Student: The target is the GTP-binding protein LepA from Bacteroidota, possibly a single domain: MTTYIAQFTAKHQILQVEQNSIFIWRQESGAIDTSLLEDKIKRESALHFYELVAGEDYDINQEDILVTIEKTQAFSG

The starting antibody Fv is: VH: QVQLVQSGAEVKKPGASVKVSCKASGYTAASYFIHWVRQAPGQGLEWMGYIYVSRGFTKYNEKFKGKATMTSDTSASTAYMELSSLRSDDTAVYYCARTAWGEFLVSEYWGQGTTVTVSS VL: DIVMTQSPSTLSASVGDRVTITCKASQSVKYFLAWYQQKPGKAPKLLISDANFLQSGVPSRFSGSGSGTEFTLTISSLQPDDFATYFCQQLYYLSLTFGQGTKLEIK

Predicted structure:
Amino acid sequence: MTTYIAQFTAKHQILQVEQNSIFIWRQESGAIDTSLLEDKIKRESALHFYELVAGEDYDINQEDILVTIEKTQAFSG
Amino acid sequence: QVQLVQSGAEVKKPGASVKVSCKASGYTAASYFIHWVRQAPGQGLEWMGYIYVSRGFTKYNEKFKGKATMTSDTSASTAYMELSSLRSDDTAVYYCARTAWGEFLVSEYWGQGTTVTVSS
Amino acid sequence: DIVMTQSPSTLSASVGDRVTITCKASQSVKYFLAWYQQKPGKAPKLLISDANFLQSGVPSRFSGSGSGTEFTLTISSLQPDDFATYFCQQLYYLSLTFGQGTKLEIK
């Protein structure tokens, strides 16, 4: 198992809010499935955006979130 | 290694309230999610909501908004769920569940369940 | 809300049988699906995460497959310990939902 980080930007296309952050995960060393990674980041960002707007009684749909992965990096050990 | 221990069974009358506790033991992470899941007699599992323990941030299944209130005490490693205005159809086993490290939604650790019986 | 529909609702089988349980989502949940096992009077036990990732300590006769809207749990050779109720749960959308359950009984 290897620890990876992705630098990403997530933008909610309707609310026009944005998150610039990193996503940390572990997987076997090798190729990164970018589509799966984007979907995992969408879930993370949906939680973040929901927290920001929870008082507005607005539910967040992950399909309204656009993710851009800027850089990925592996850490071994 | 992580264990979740819930408070004991409760018998309540309609209109009362109940507060179920869920204490985590073993490794104590500073931040984790506690999910609450209901199972009525002979029925399936029903997700009620979660609480992000370090921030007290919650998300409820719409069905349980106004019925359930989730809180936490990080110093005691304990999450709570209070059910108000109890009715007979609130009779169920209530489970708490915790995610593994690095997972936000998948419930790997489960409490033993707390039976709440509402009868006149 | 995402509806998760399991089939069959009840399944009768014998020790040694190959068993397949299906879970269908009303919308794509990508790969974010978990399977749980529950025995009477006990808490659910996580078997599989991410559609096909077998949890530590779960016997290798259990396997999961699928993506999008259709998923299966397979037990390759049924053992006495496997008679239980099985639930799927979608974990892509934040309002999490379980399937209604599949009860696996001795034939």

Where do they meet?

Tutor: Mainly along the target's helical stretch from Leu36 to Glu51, and at Gln62 and Glu63. Numbering is sequential along each chain; antibody residues are marked heavy or light, and unmarked residues are the target's. Every structure and outcome here is computed, not measured.

Student: Heavy Tyr52, in CDR-H2, makes no steady contact. Would you estimate that heavy Tyr52Asn strengthens, weakens or preserves binding?

Tutor: Strengthens, by this estimate, so it is kept. The asparagine only grazes Glu51, and heavy Phe57 leaves Tyr50, so the contacts don't explain the gain.

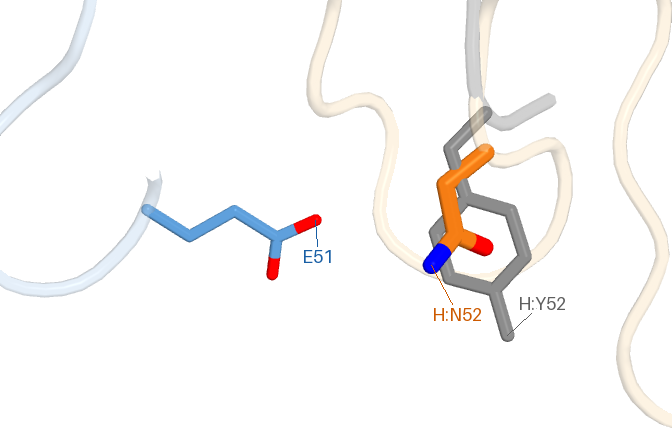
Heavy Tyr52Asn is shown near Glu51, with the old side chain gray, the new orange and target residues blue. Here and below, any dashes link polar atoms that lie close in one sampled model; the text counts only contacts that most of the models share.

Student: Heavy Phe57 rests against Glu51. Light Tyr92, in CDR-L3, touches Arg43 and hydrogen-bonds to Gln62 and Glu63. With heavy Phe57Glu + light Tyr92His, would binding suffer?

Tutor: Yes, predicted binding suffers badly, and no reliable pose emerges. Glutamate may repel Glu51, but either mutation could be responsible.

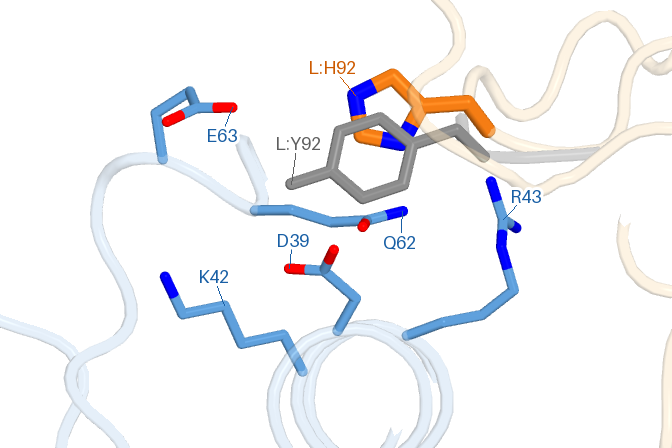
Light Tyr92His is shown with Arg43, Gln62 and Glu63.

Student: Light Leu91 makes a backbone hydrogen bond to Arg43. Does light Leu91Phe reduce binding?

Tutor: No, predicted binding holds. Packing against Arg43 replaces that bond and light Leu94 reaches Tyr50, perhaps an even trade. The mutation isn't kept.

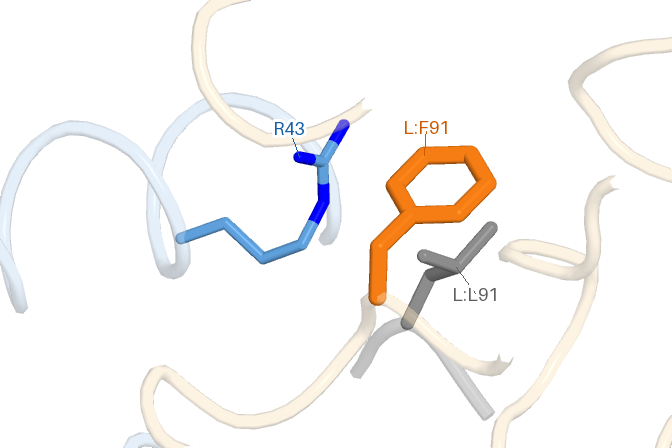
Light Leu91Phe is shown with Arg43.

Student: Light Leu94 sits against Ala46 and Leu47. Is light Tyr92Arg + light Leu94Trp, which also replaces the tyrosine on Arg43, an improvement?

Tutor: No, a predicted step backward, with the pose uncertain. Arginine may repel Arg43, or tryptophan may crowd the helix.

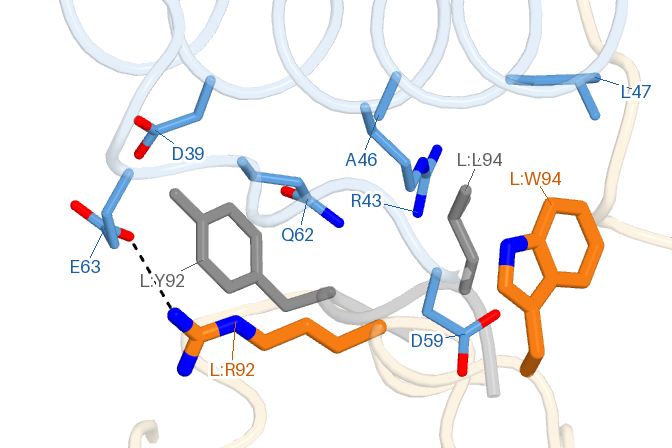
Light Tyr92Arg + light Leu94Trp is shown with Arg43, Ala46, Leu47 and Glu63.

Student: Heavy Tyr50, in CDR-H2, touches Leu47. How does heavy Tyr50Leu rank against the best design so far?

Tutor: The mutant is predicted to be weaker. Leucine still touches Leu47, but heavy Phe104 loses Leu47, light Leu94 loses Ala46, and light Leu91 loses its Arg43 bond. The ring may brace neighboring loops.

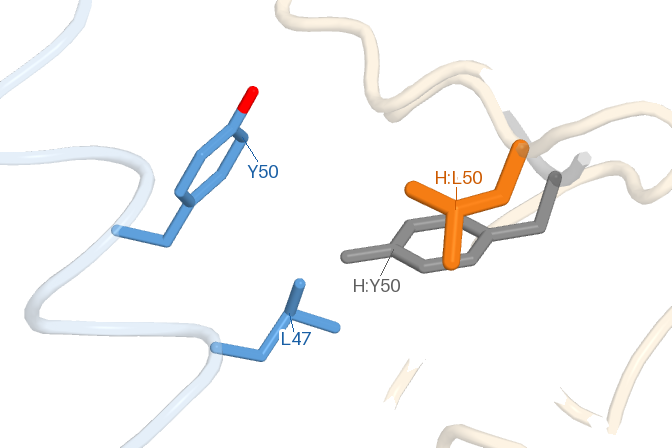
Heavy Tyr50Leu is shown with the target's Leu47 and Tyr50.

Student: Light Phe32, in CDR-L1, covers Leu36, Asp39, Lys40 and Arg43. What is your estimate for light Phe32Arg?

Tutor: It greatly weakens binding, by this estimate, leaving no trustworthy pose. A positive charge probably fits poorly beside Lys40 and Arg43.

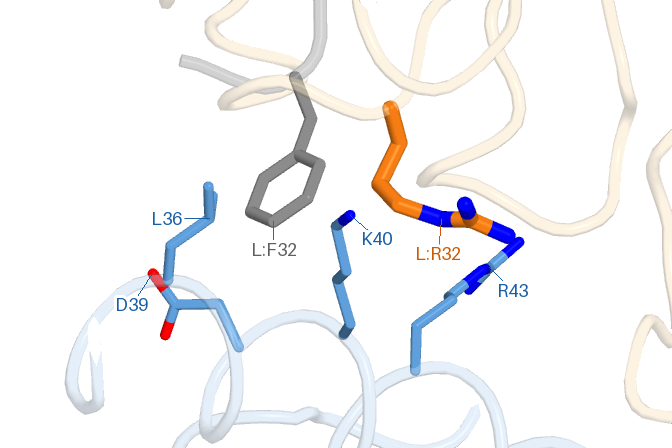
Light Phe32Arg is shown with Leu36, Asp39, Lys40 and Arg43.

Student: Heavy Tyr50Lys + light Leu91Val changes residues that touch Leu47 and bond to Arg43, respectively. Would binding suffer?

Tutor: Yes, severely in the prediction, and the pose is unresolved. Burying lysine beside nonpolar Leu47 could be costly, though valine's share is unknown.

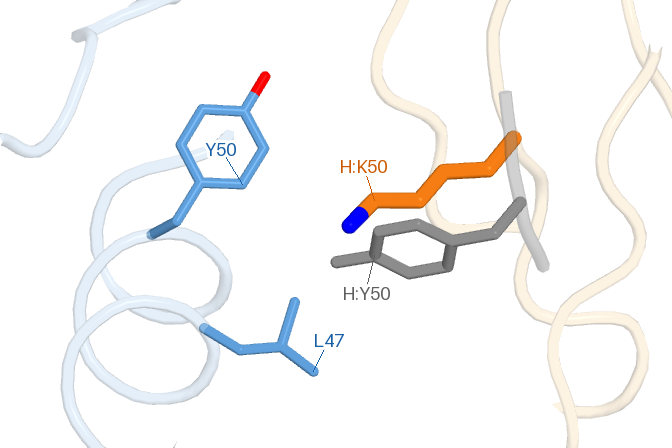
Heavy Tyr50Lys is shown with the target's Leu47 and Tyr50.

Student: Heavy Lys59 leans on Tyr50, and light Tyr92 still holds Arg43, Gln62 and Glu63. Does heavy Lys59Ile + light Tyr92His reduce binding?

Tutor: Yes, it reduces predicted binding, with no dependable pose. Both histidine mutants fare poorly, perhaps because the shorter ring misses Glu63, but neither isolates it.

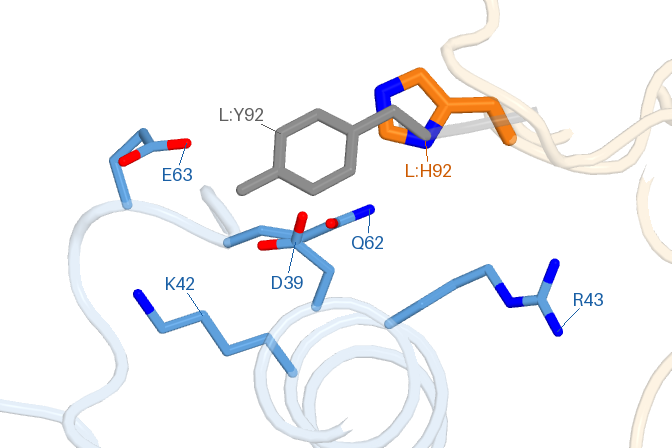
Light Tyr92His is shown with Asp39, Arg43, Gln62 and Glu63.

Student: Heavy Trp101, in CDR-H3, lies against Arg26 on a target strand. Is heavy Trp101Asp + light Tyr92Lys, again replacing Glu63's partner, an improvement?

Tutor: No, it is a computed step backward. Lysine keeps the Gln62 backbone bond and forms a salt bridge with Glu63, and CDR-H2 gains contacts. However, aspartate holds nothing steadily, and light Leu94 loses Ala46. Losing both aromatic surfaces probably outweighs the gains.

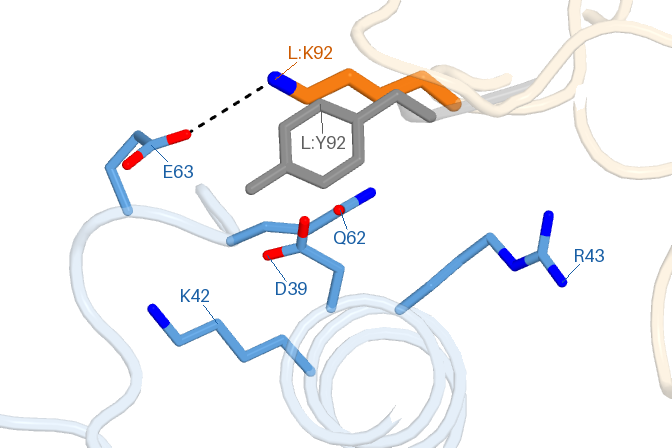
Light Tyr92Lys is shown with Arg43, Gln62 and Glu63.

Student: Heavy Lys59 touches Tyr50, and heavy Glu103 forms a salt bridge with Lys40. Which binds more strongly, heavy Lys59Phe + heavy Glu103Asp or the best design so far?

Tutor: The mutant, as modelled, so both mutations carry forward. Phenylalanine contacts Leu47 and Tyr50, as heavy Phe57 now does, while aspartate pairs with Arg43. Better nonpolar coverage, the shifted salt bridge or both may help.

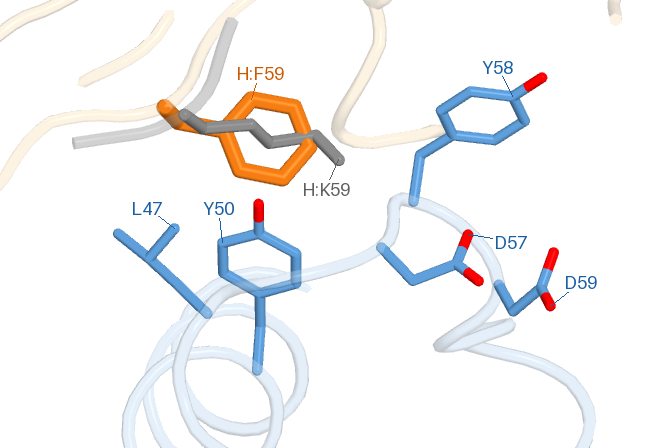
Heavy Lys59Phe is shown with Leu47 and Tyr50.

Student: Light Phe32 spans Leu36, Asp39, Lys40 and Arg43. Does light Phe32Leu strengthen, weaken or preserve binding?

Tutor: Strengthens, by this estimate, and it is kept. Leucine retains all but Leu36. Light Lys30 loses its Asp39 salt bridge, but light Tyr92 gains Asp39, and heavy Trp101 gains Thr3 and Ile24. A smaller nonpolar side chain may let the surfaces settle closer.

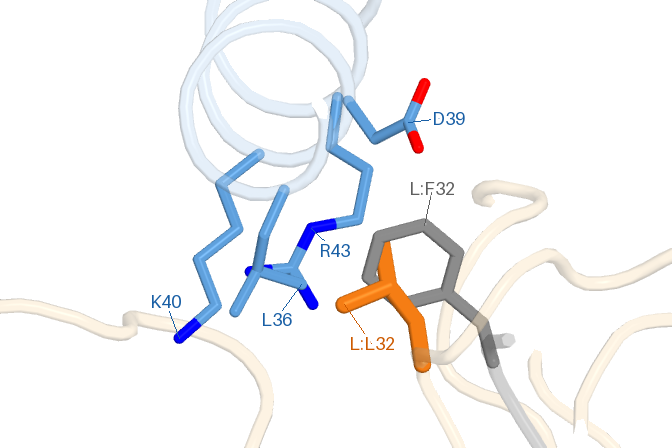
Light Phe32Leu is shown with Leu36, Asp39, Lys40 and Arg43.

Student: Light Leu94 contacts Ala46 and Leu47. Would binding suffer with light Leu94Ile?

Tutor: No, it is expected to hold steady. Isoleucine adds Arg43, Tyr50 and a backbone bond to Gln62 without benefit, suggesting either aliphatic side chain suffices. Leucine stays.

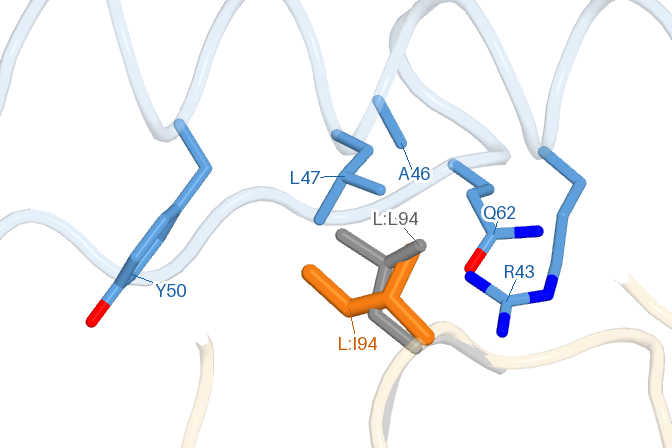
Light Leu94Ile is shown with Arg43, Ala46, Leu47, Tyr50 and Gln62.

Student: Heavy Phe57 now covers Leu47, Tyr50 and Glu51, while light Leu32 meets Asp39, Lys40 and Arg43. Does heavy Phe57Tyr + light Leu32Tyr reduce binding?

Tutor: Yes, predicted binding drops sharply, with no convincing pose. Added bulk or a buried hydroxyl at either position could be the cause.

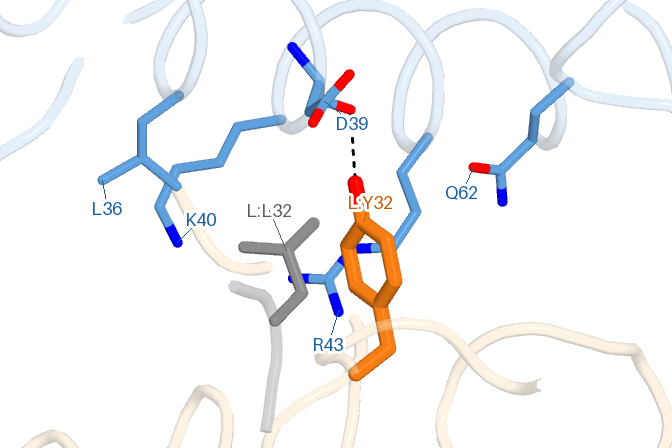
Light Leu32Tyr is shown with Asp39, Lys40 and Arg43.

Student: Light Asp50, in CDR-L2, forms a salt bridge with Lys40. Is light Asp50Tyr an improvement?

Tutor: No, a large predicted step backward. Tyrosine touches Leu36 and Lys40, and CDR-L3 gains backbone bonds to Arg43. But the salt bridge goes, light Leu32 loses Lys40 and light Tyr92 loses Asp39. Lys40 apparently needs its opposite charge more than extra packing.

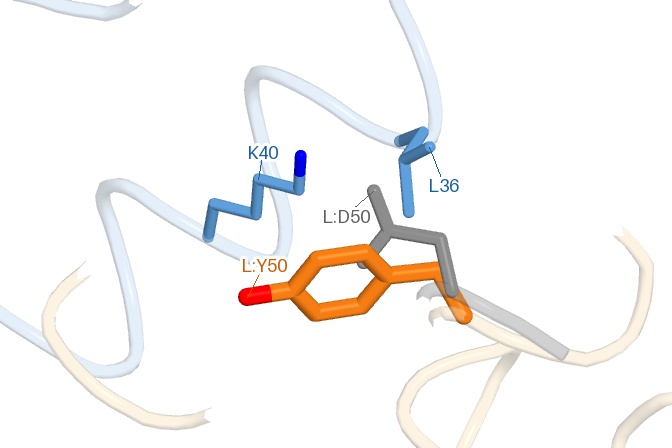
Light Asp50Tyr is shown with Leu36 and Lys40.

Student: Heavy Phe57 covers Leu47, Tyr50 and Glu51, whereas light Tyr93 only brushes Asn61, Gln62 and Glu63. How does heavy Phe57Ile + light Tyr93Ser rank?

Tutor: The best design so far is predicted to bind more strongly. Isoleucine keeps only Glu51, and serine skims Gln62. Uncovering Leu47 and Tyr50 is a plausible cost, though serine may contribute.

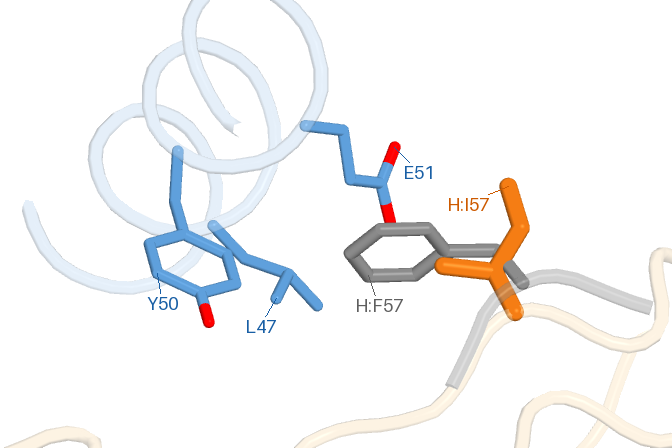
Heavy Phe57Ile is shown with Leu47, Tyr50 and Glu51.

Student: Heavy Ala100 has no stable contact, and light Leu91 has its backbone bond to Arg43. What is your estimate for heavy Ala100Met + light Leu91Thr?

Tutor: It strengthens predicted binding, and both are kept. Threonine preserves the bond and methionine makes no lasting contact, while heavy Tyr50 loses Leu47 and heavy Trp101 loses Thr3. These contacts leave the gain unexplained.

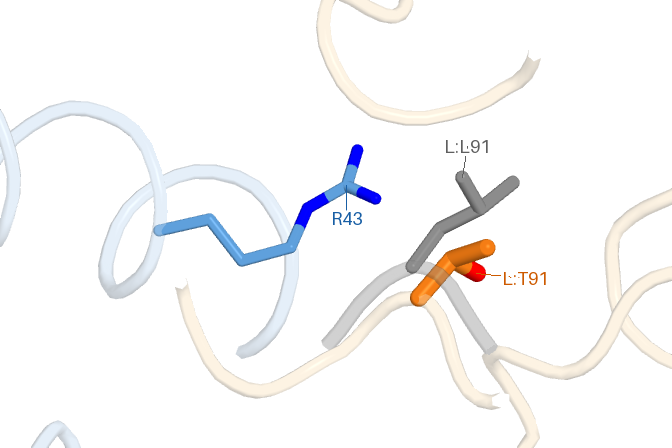
Light Leu91Thr is shown with Arg43.

Student: Light Lys30 touches Asp39 and pairs with Glu63. Would binding suffer with light Lys30Arg?

Tutor: No, modelled binding holds steady. Arginine forms salt bridges with both but approaches Lys42, whose repulsion may cancel the benefit. Lysine stays.

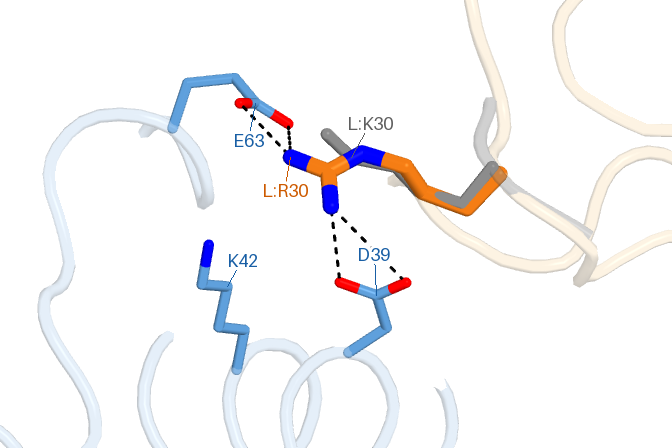
Light Lys30Arg is shown with Asp39, Lys42 and Glu63.

Student: Which design is best overall?

Tutor: Heavy Tyr52Asn + Lys59Phe + Ala100Met + Glu103Asp with light Phe32Leu + Leu91Thr, predicted to bind far better than the start: VH: QVQLVQSGAEVKKPGASVKVSCKASGYTAASYFIHWVRQAPGQGLEWMGYINVSRGFTFYNEKFKGKATMTSDTSASTAYMELSSLRSDDTAVYYCARTMWGDFLVSEYWGQGTTVTVSS VL: DIVMTQSPSTLSASVGDRVTITCKASQSVKYLLAWYQQKPGKAPKLLISDANFLQSGVPSRFSGSGSGTEFTLTISSLQPDDFATYFCQQTYYLSLTFGQGTKLEIK

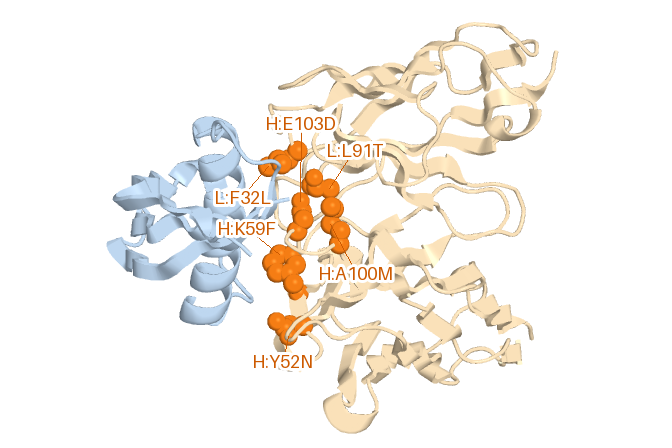
The final complex shows the target pale blue, the antibody pale orange and mutated side chains as orange spheres.

Student: What does this target want from a binder?

Tutor: The predictions favor nonpolar cover around Leu47 and Tyr50, from aromatics at heavy 33, 57, 59 and 104 and leucine or isoleucine at light 94, with heavy Tyr50 retained nearby. They favor acidic partners for the helix's positive charges: light Asp50 for Lys40 and perhaps heavy Asp103 for Arg43. Leucine suits light 32, and either lysine or arginine suits light 30. Light Tyr92 against Arg43, Gln62 and Glu63 and heavy Trp101 against the strand seem worth keeping, though that evidence comes from paired mutations.

They disfavor positive charge beside Lys40 and Arg43, stripping aromatics from around Leu47, and trading the light Asp50 salt bridge for bulk.